The target is a DUF5615 domain-containing protein from an unclassified deltaproteobacterium, and DUF marks a domain of unknown function. The binder is a nanobody, a single antibody domain that usually grips its target through three loops, CDR1 to CDR3. Structures and binding effects alike are computational inferences here; nothing was measured.

Target sequence: MSRATDRQILEYARDEQHIVITLDSDFHAILAVDNLDSPSVVRIRQEGLRGPELAKLLEKIRSRIGKQLENGAMATITEKTMRIRKIPLQESD

The site on the target combines three kinds of surface. A helical stretch from Ser25 to Asp34 offers small and greasy side chains (Ala29, Ala32, Val33) beside polar or acidic ones (Ser25, Asp26, Asp34). Neighbouring strands and a loop supply a strongly basic patch: Arg43, Arg45, Arg83 and Arg85, with Met74 and Thr76 among them. A further loop adds Leu89 and Gln90.

Starting binder sequence: QVKLEESGGGLVQAGRSLRLSCAASEHLDSLAYMGWFRQAPGKERESVAVISVDSGSASYADSVKGRFTISRDNAKKTLYLQMNSLKPEDTAVYYCAAERNYDFRFDSWGQGTQVTVSS

This is the structural model for those sequences.
């Protein structure tokens, strides 16, 4: 997929007030470099998760950081950690 | 922390090019995001270009798109920034940075190299 397509996905998710859930690192980079304040993006760094395991992980994410994701956040999820940052990363003023 | 050392800055006329280099103390595939940041006097430090190690994809600030290219040479453990069509507003201290967690918290920074673009 092209990087222009990634920007279009972010713009669509922002306009629809959706959270983006992804396995790749490119969405975080766009959020950060463009200093965007939305949408929230969750990057999962565990591959090979299937239906029930993924659903359990998504529920855990929602219960632990759902409020932060509602308010604009960039999250990186591994087996052992949930790393989260409020967006935009660089505050004006 | 990885040790990073920038080089290639200097004084250059507008419209010309410079190439910055950043030598790393370890193999680049051990890192997650690497990038170039800049800070002009009186301004906050800003992202210029970031490369994602796992995908190889680059992201650029709007102000430099089409003029700057980030790249890397794994064999030399070196990150590059090719800066073409330089403008006076590109004048800043340029920093190389890296992190390992894919959370954009850069904990390894070079000392910076000055780029000054004259009219």
């Amino acid at each position: 997929m092209s990087r222009a397509t990634d920007r279009q996905i972010l713009e669509y998710a922002r306009d629809e007030q959706h959270i983006v859930i992804t396995l790749d690192s490119d969405f975080h980079a766009i959020l950060a470099v463009d200093n965007l304040d939305s949408p929230s993006v969750v990057r999962i760094r565990q591959e090979g998760l299937r239906g029930p395991e993924l659903a359990k992980l998504l529920e855990k994410i929602r219960s632990r950081i759902g409020k932060q994701l509602e308010n604009g956040a960039m999250a990186t999820i591994t087996e052992k950690t949930m790393r989260i940052r409020k967006i935009p990363l660089q505050e004006s003023d | 922390q990885v040790k990073l050392e920038e080089s290639g800055g200097g004084l250059v006329q507008a419209g010309r090019s410079l190439r910055l280099s950043c030598a790393a103390s370890e193999h680049l595939d051990s890192l997650a995001y690497m990038g170039w940041f800049r800070q002009a006097p009186g301004k906050e430090r800003e992202s210029v270009a970031v490369i994602s190690v796992d995908s190889g994809s680059a992201s650029y600030a709007d102000s430099v798109k089409g003029r700057f290219t980030i790249s890397r040479d794994n064999a030399k453990k070196t990150l590059y920034l090719q800066m073409n069509s330089l403008k006076p507003e590109d004048t800043a201290v340029y920093y190389c940075a890296a992190e390992r967690n894919y959370d954009f918290r850069f904990d390894s920074w070079g000392q910076g190299t000055q780029v000054t673009v004259s009219s």

Binder residues are numbered sequentially along the chain, not by an antibody scheme. In the starting model, CDR1 contributed Tyr33, whose side chain hydrogen-bonded to the backbone of the target's Ser25. In CDR2, Val50 lay against target Val33, Asp54 paired with Arg43, and Ser55 and Ser57 hydrogen-bonded to Asp26. In CDR3, Tyr102 covered Ser25 and Arg45, Asp103 and Asn101 lay against Arg83, and Phe104 sat over Ala29, Ala32 and Leu89. The starting design was the first current lead.

The first variant was Y33F + Y102I, in CDR1 and CDR3. It was predicted to destabilize the complex strongly, so the current lead stayed. Tyr33 had hydrogen-bonded to Ser25, and Tyr102 had covered Ser25 and Arg45 while its backbone bonded to Thr76. The variant could not be placed reliably, so its new contacts are unknown. Both replacements removed a hydroxyl, and Ile102 also lacks an aromatic ring, which may have mattered; the pair does not separate the two effects.

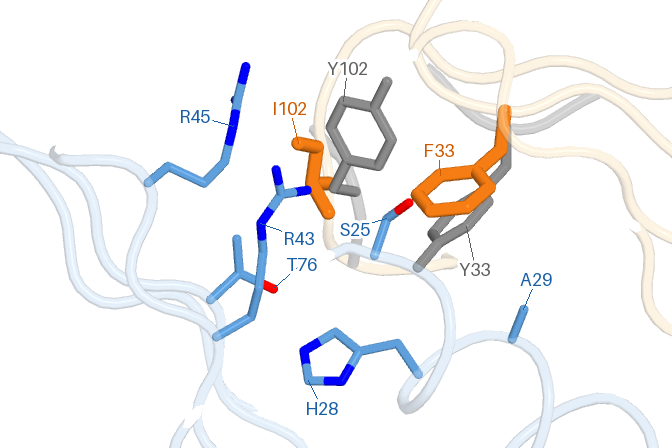
Close-up of Y33F + Y102I, laid onto the earlier design's pose, with the old side chains in gray, the new ones in orange and target residues, including Ser25, Arg45 and Thr76, in blue. Throughout, dashed lines are the polar contacts of just the one model drawn; the text counts only contacts that most of the models share.

Next came Y102R + R105Y, both in CDR3. This variant ranked far lower than the current lead, which was kept. Tyr102 had rested on Ser25 and Arg45, and Arg105 on the target's Arg85 despite their like charges. No trustworthy pose emerged. A plausible reason is that Arg102 brought positive charge towards an already basic patch, though the role of Tyr105 cannot be separated from it.

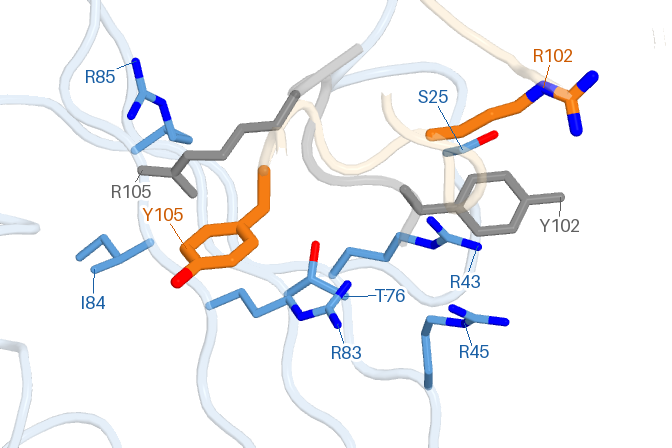
Close-up of Y102R + R105Y, with target residues including Arg43, Arg45, Arg83 and Arg85.

The third variant carried one CDR3 replacement, F104Y. It was predicted to stabilize the complex, a plain gain, and became the current lead. Phe104 had covered Ala29, Ala32 and Leu89, while its backbone bonded to Arg85. Tyr104 kept that backbone bond and the contacts with Ala32 and Leu89, but not the one with Ala29. The listed contacts therefore do not account for the gain; tyrosine's hydroxyl may simply suit this mixed greasy and polar surface better.

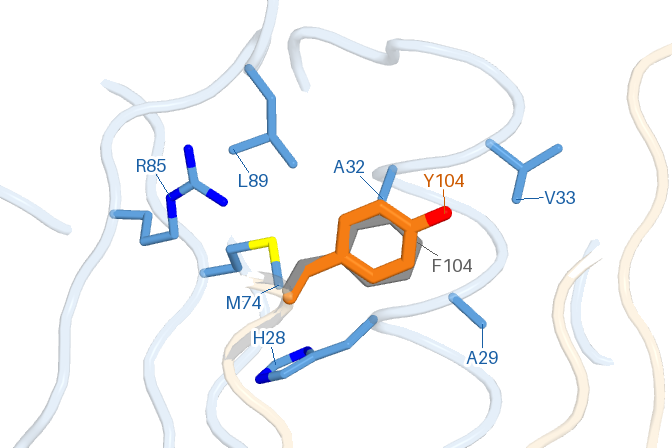
Close-up of F104Y, with target residues including Ala29, Ala32, Arg85 and Leu89.

Y102H + Y104T again altered CDR3. The result was a large predicted loss, and the lead with Tyr104 remained. In that lead, Tyr102 covered Ser25 and Arg45, and Tyr104 covered Ala32 and Leu89. The model gave no dependable placement for the variant. Both new side chains are smaller than tyrosine, so lost coverage is a reasonable inference, but the pair cannot apportion the blame.

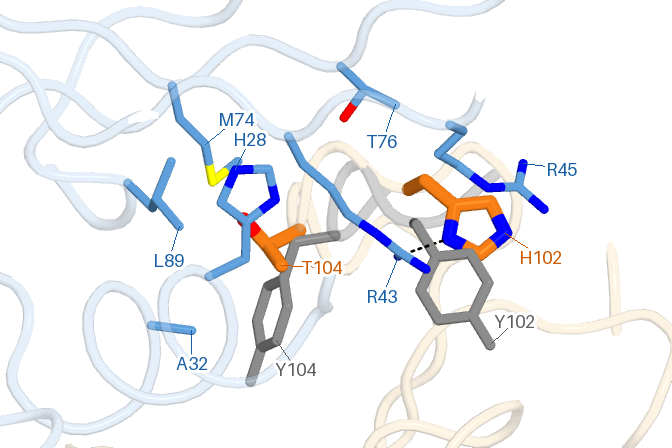
Close-up of Y102H + Y104T, with target residues including Ala32, Arg43, Arg45 and Leu89.

S55D + S57R placed two opposite charges in CDR2. By the score, this variant was far inferior to the current lead, which did not change. The two serines had each hydrogen-bonded to Asp26. In the new model, Asp55 formed a salt bridge with Arg43 and hydrogen bonds with Ser25, while Arg57 formed salt bridges with Asp24 and Asp26. Elsewhere, Tyr33 lost its contacts with Ser25, and framework Arg45 of the binder lost its backbone bond to Gln90. Those losses may have outweighed the added charge pairs, although the contacts alone do not settle it.

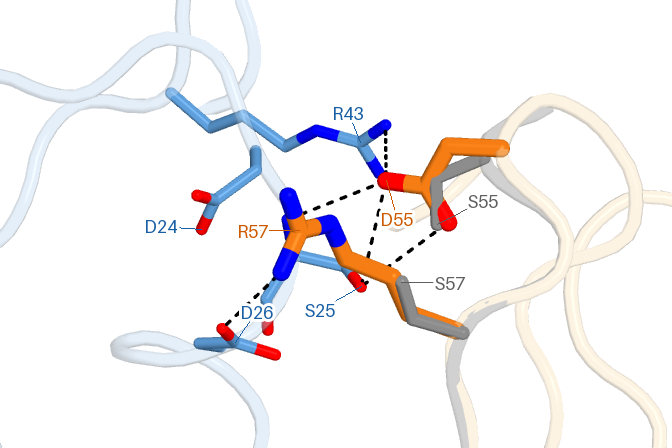
Close-up of S55D + S57R, with the old binder laid onto the new pose and target residues Asp24, Ser25, Asp26 and Arg43.

Y33L + S57R joined a CDR1 replacement to one in CDR2. It ranked lower than the current lead, a plain loss, and was not carried forward. Tyr33 had bonded to the backbone of Ser25 and touched Ala29; Leu33 held no lasting contact with the target. Arg57 did form a salt bridge with Asp26, but hydrogen bonds from the binder's Ser52, Asp54 and Ser55 disappeared. The loss of that polar network is one possible explanation, with neither replacement isolated.

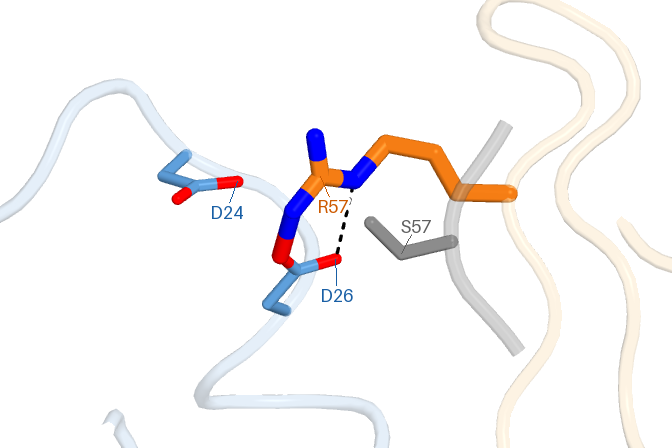
Close-up of the S57R replacement in Y33L + S57R, with target residues Asp24 and Asp26.

With D103N + Y104I, the replacements returned to CDR3. The complex was predicted to be heavily destabilized, leaving the current lead in place. Asp103 had formed a salt bridge with Arg83, and Tyr104 had covered Ala32 and Leu89. The variant's pose was too uncertain to interpret. Asparagine has no charge to offer Arg83, and isoleucine has no ring or hydroxyl; either change, or both, could have contributed.

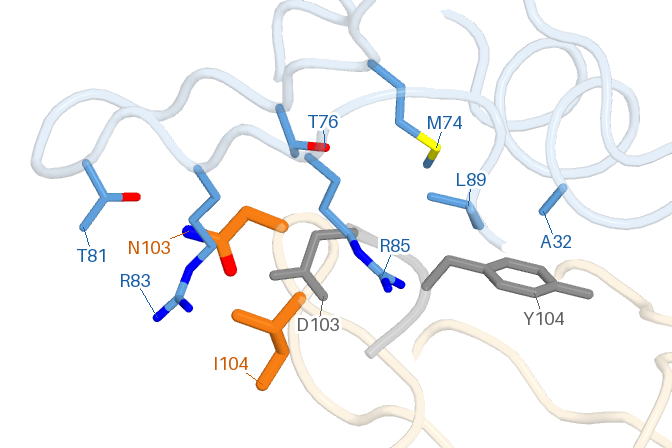
Close-up of D103N + Y104I, laid onto the earlier design's pose, with target residues including Ala32, Arg83, Arg85 and Leu89.

Y33R + D103Y changed CDR1 and CDR3 together. It too ranked far lower, and the current lead stood. Tyr33 had contacted Ser25 and Ala29, and Asp103 had paired with Arg83. No reliable arrangement was found for the new side chains. The variant lost a negative charge and gained a positive one opposite a basic site, an unfavourable shift in principle, but the two effects remain entangled.

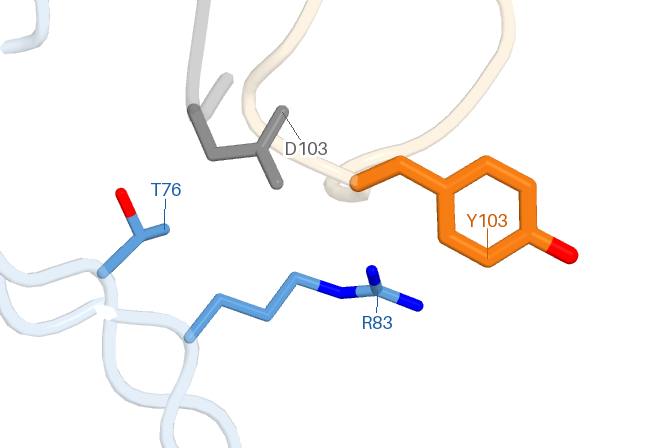
Close-up of the D103Y replacement in Y33R + D103Y, laid onto the earlier design's pose, with target residues Thr76 and Arg83.

V50T was a single replacement in CDR2. Its predicted loss was large, so Val50 stayed in the current lead. Val50 had rested against the target's Val33, one greasy side chain on another. Threonine is similar in size but carries a hydroxyl, so the added polarity is the likely problem, although the variant had no trustworthy pose to confirm it.

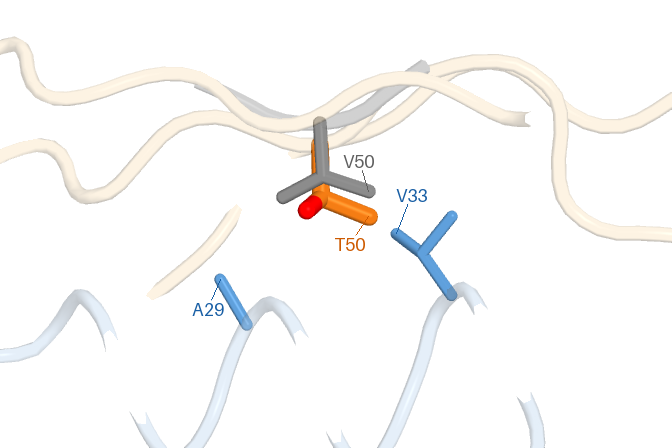
Close-up of V50T, with target residues Ala29 and Val33.

Y102Q tested position 102 alone. The variant was far inferior by the score, and the current lead kept Tyr102. That tyrosine covered Ser25 and Arg45, with its backbone bonded to Thr76. Glutamine is polar but has no aromatic ring, which probably cost it coverage of the surface; its own contacts could not be modelled with confidence.

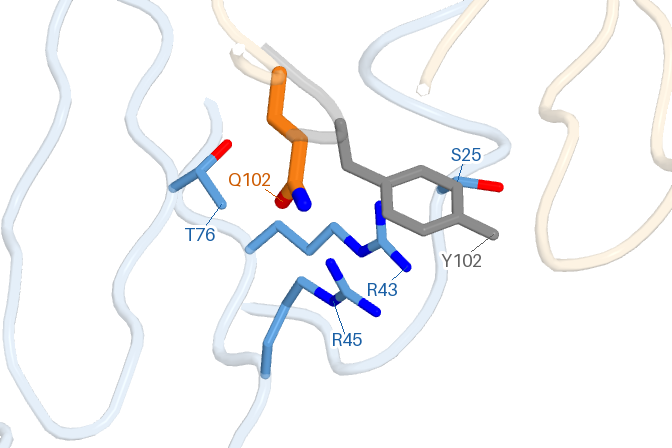
Close-up of Y102Q, with target residues Ser25, Arg43, Arg45 and Thr76.

L31F + Y104F put phenylalanine in both CDR1 and CDR3. A large loss was predicted, and the current lead was retained. Residue 31 made no steady contact before or after. Phe104 touched more of the target than Tyr104 had, reaching His28, Ala29 and Met74 as well as Ala32 and Leu89, and the backbone bond to Arg85 survived. More contacts did not mean a better rank. Losing the Tyr104 hydroxyl may have contributed, but the contacts do not explain so large a drop, and Phe31 may have played a part.

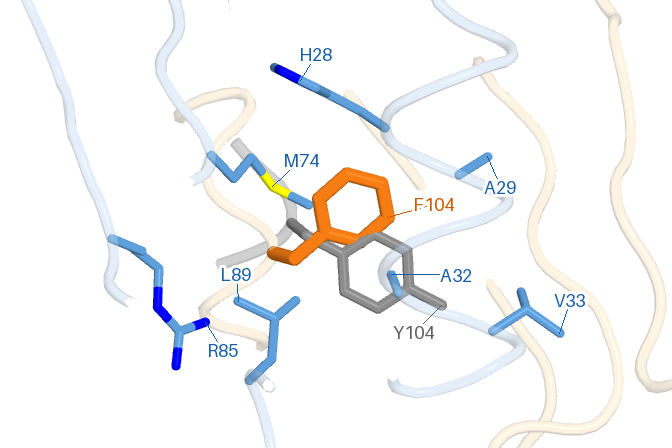
Close-up of the Y104F replacement in L31F + Y104F, with target residues including His28, Ala29, Ala32, Met74 and Leu89.

Y102S left a much smaller side chain at position 102. It was predicted to weaken the complex greatly and was set aside. Here the new contacts were visible: Ser102 hydrogen-bonded to Arg43 and Arg45, and its backbone still bonded to Thr76. What it no longer had was the contact with Ser25 and the broad tyrosine ring, and that lost bulk is the likeliest reason.

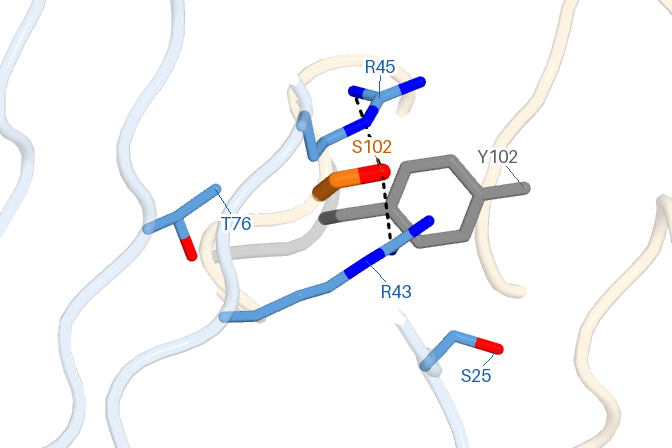
Close-up of Y102S, with target residues Ser25, Arg43, Arg45 and Thr76.

D54R + S55G affected adjacent residues in CDR2. The variant ranked far below the current lead, which carried on unchanged. Asp54 had formed a salt bridge with Arg43 and a hydrogen bond with Ser25, while Ser55 had bonded to Asp26. The new pose was not dependable. Arg54 would set positive charge against positive charge, and Gly55 has no side chain with which to bond; the pair leaves their shares unresolved.

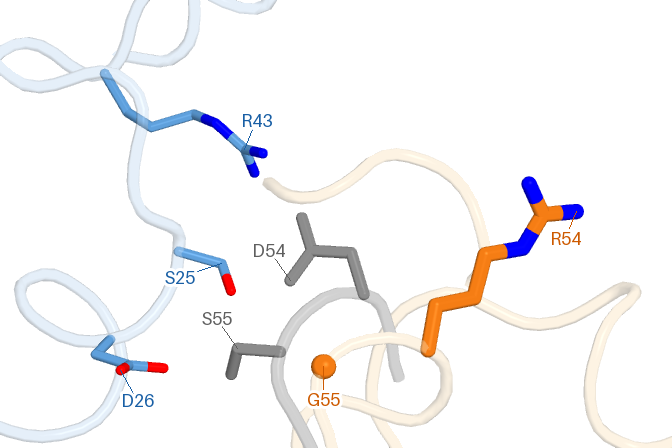
Close-up of D54R + S55G, laid onto the earlier design's pose, with target residues Ser25, Asp26 and Arg43.

S55G then appeared on its own. It too brought a large predicted loss, and Ser55 remained in the current lead. The likely cause is the loss of the serine side chain that had hydrogen-bonded to Asp26, and glycine's extra flexibility may have added to it. The model offered no firm pose, but this variant does show that Gly55 was harmful by itself.

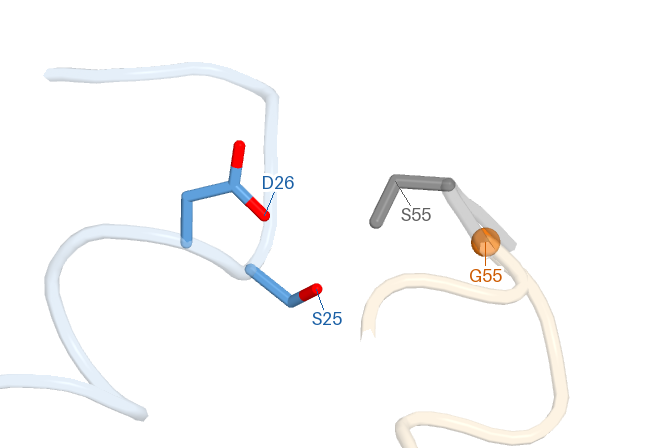
Close-up of S55G, with target residues Ser25 and Asp26.

Y33S + D54Q paired CDR1 with CDR2. It was strongly destabilizing by prediction, so the current lead held. Tyr33 had touched Ser25 and Ala29, and Asp54 had paired with Arg43. Glutamine is neutral and cannot form that salt bridge, while serine is far smaller than tyrosine. Either could have mattered, and the uncertain pose does not help to decide.

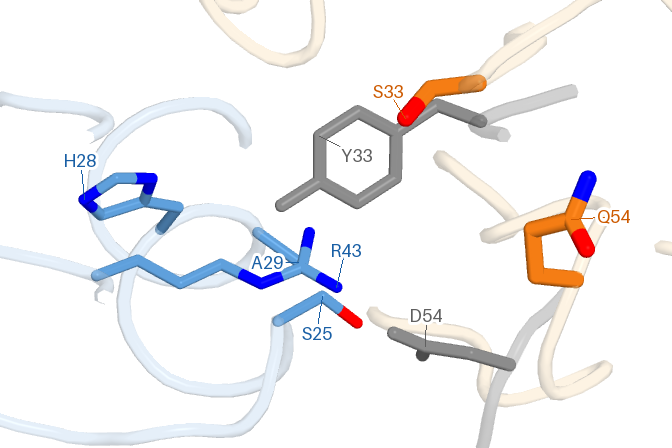
Close-up of Y33S + D54Q, with target residues Ser25, His28, Ala29 and Arg43.

Y102E set a negative charge in CDR3, near the target's Arg43 and Arg45. The variant nevertheless ranked far lower, and Tyr102 was kept in the current lead. Opposite charge might be expected to help here, but glutamate lacks the ring that had covered Ser25 and Arg45. Its absence is the probable cause, though no reliable pose was available to check.

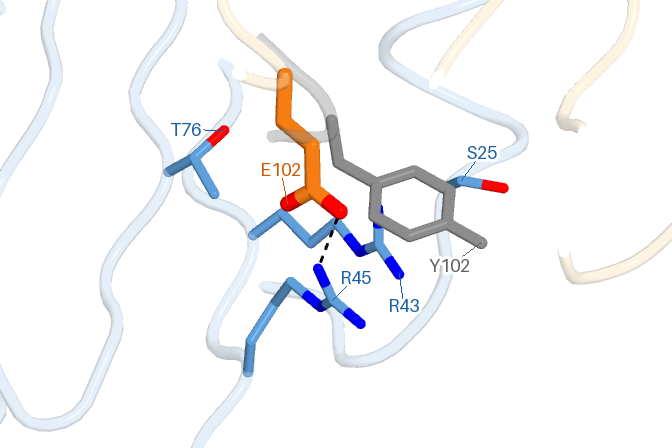
Close-up of Y102E, with target residues Ser25, Arg43, Arg45 and Thr76.

D103Y isolated a replacement seen earlier beside Y33R. Alone, it still gave a large predicted loss, and the current lead kept Asp103. The aspartate had formed a salt bridge with Arg83. Tyrosine carries no negative charge, which is the simplest reason for the loss, even though the variant's own contacts could not be determined.

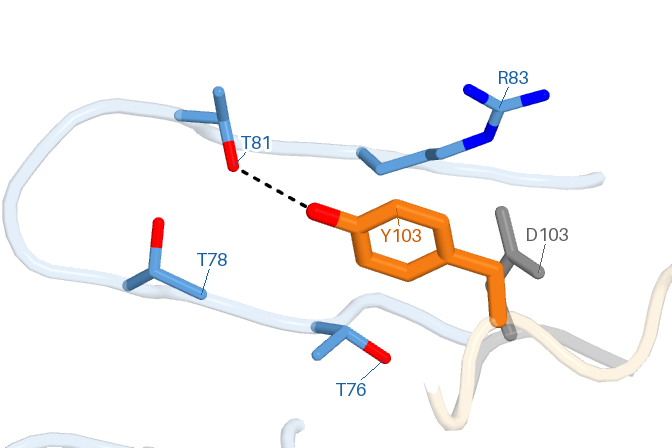
Close-up of D103Y, with target residues Thr76, Thr78, Thr81 and Arg83.

Y33V + S59H combined CDR1 and CDR2 replacements. It was predicted to stabilize the complex, a plain gain, and became the current lead. Val33 had no steady contact, so Tyr33's bond to Ser25 was gone. His59 lay against Ala29, where Ser59 had touched both Ala29 and Val33. Around them, Asp54 gained a salt bridge with Arg45, Ser55 shifted its hydrogen bond from Asp26 to Ser25, and Asp103 reached Arg85, while Ser52 and Asp54 lost their bonds to Ser25. The added charge pairing may have helped, but the two replacements were never separated.

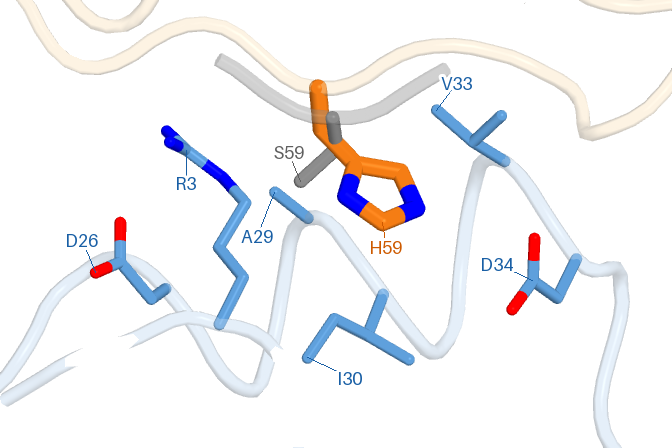
Close-up of the S59H replacement in Y33V + S59H, with target residues including Asp26, Ala29, Val33 and Asp34.

That variant was the best design overall, carrying Y33V, S59H and F104Y, and it ranked far higher than the starting design.

Final binder sequence: QVKLEESGGGLVQAGRSLRLSCAASEHLDSLAVMGWFRQAPGKERESVAVISVDSGSAHYADSVKGRFTISRDNAKKTLYLQMNSLKPEDTAVYYCAAERNYDYRFDSWGQGTQVTVSS

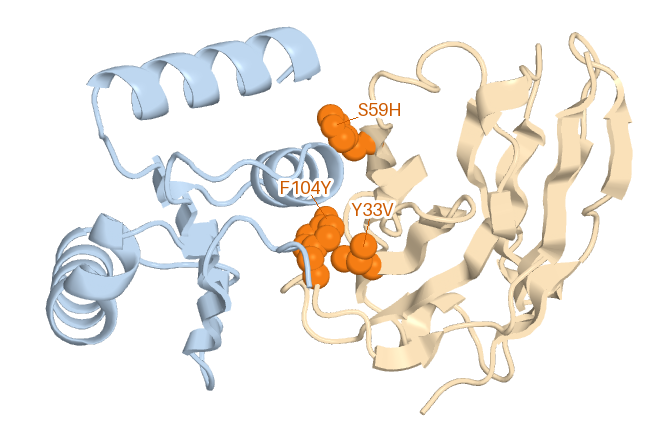
The whole final complex, with the target in pale blue, the binder in pale orange and the side chains that differ from the start as orange spheres.

Taken together, the predictions favor a binder that meets this target's basic patch with a broad aromatic ring and well-placed negative charge, and its helix with small polar and greasy side chains. Position 102 was the clearest case: Tyr was favored, and Gln, Ser and Glu each failed alone, so neither polarity nor negative charge replaced the ring. Position 104 also favored Tyr, which beat Phe in a direct comparison; Thr and Ile lost only in pairs. Position 103 called for Asp near Arg83 and Arg85, since Tyr alone was poor. Asp54 probably serves the same purpose beside Arg43 and Arg45, but its replacements were never tested alone. In CDR2, Val50 suited the greasy Val33, and Ser55 needed its small, hydrogen-bonding side chain. Ser57 was the safer choice, as Arg57 appeared in two losing pairs despite its salt bridges. Position 33 was less clear: Tyr proved dispensable when Val arrived with His59, yet other replacements there lost in company. The predictions advise against adding positive charge near the arginines, trimming Tyr102, or judging a design by its number of contacts alone.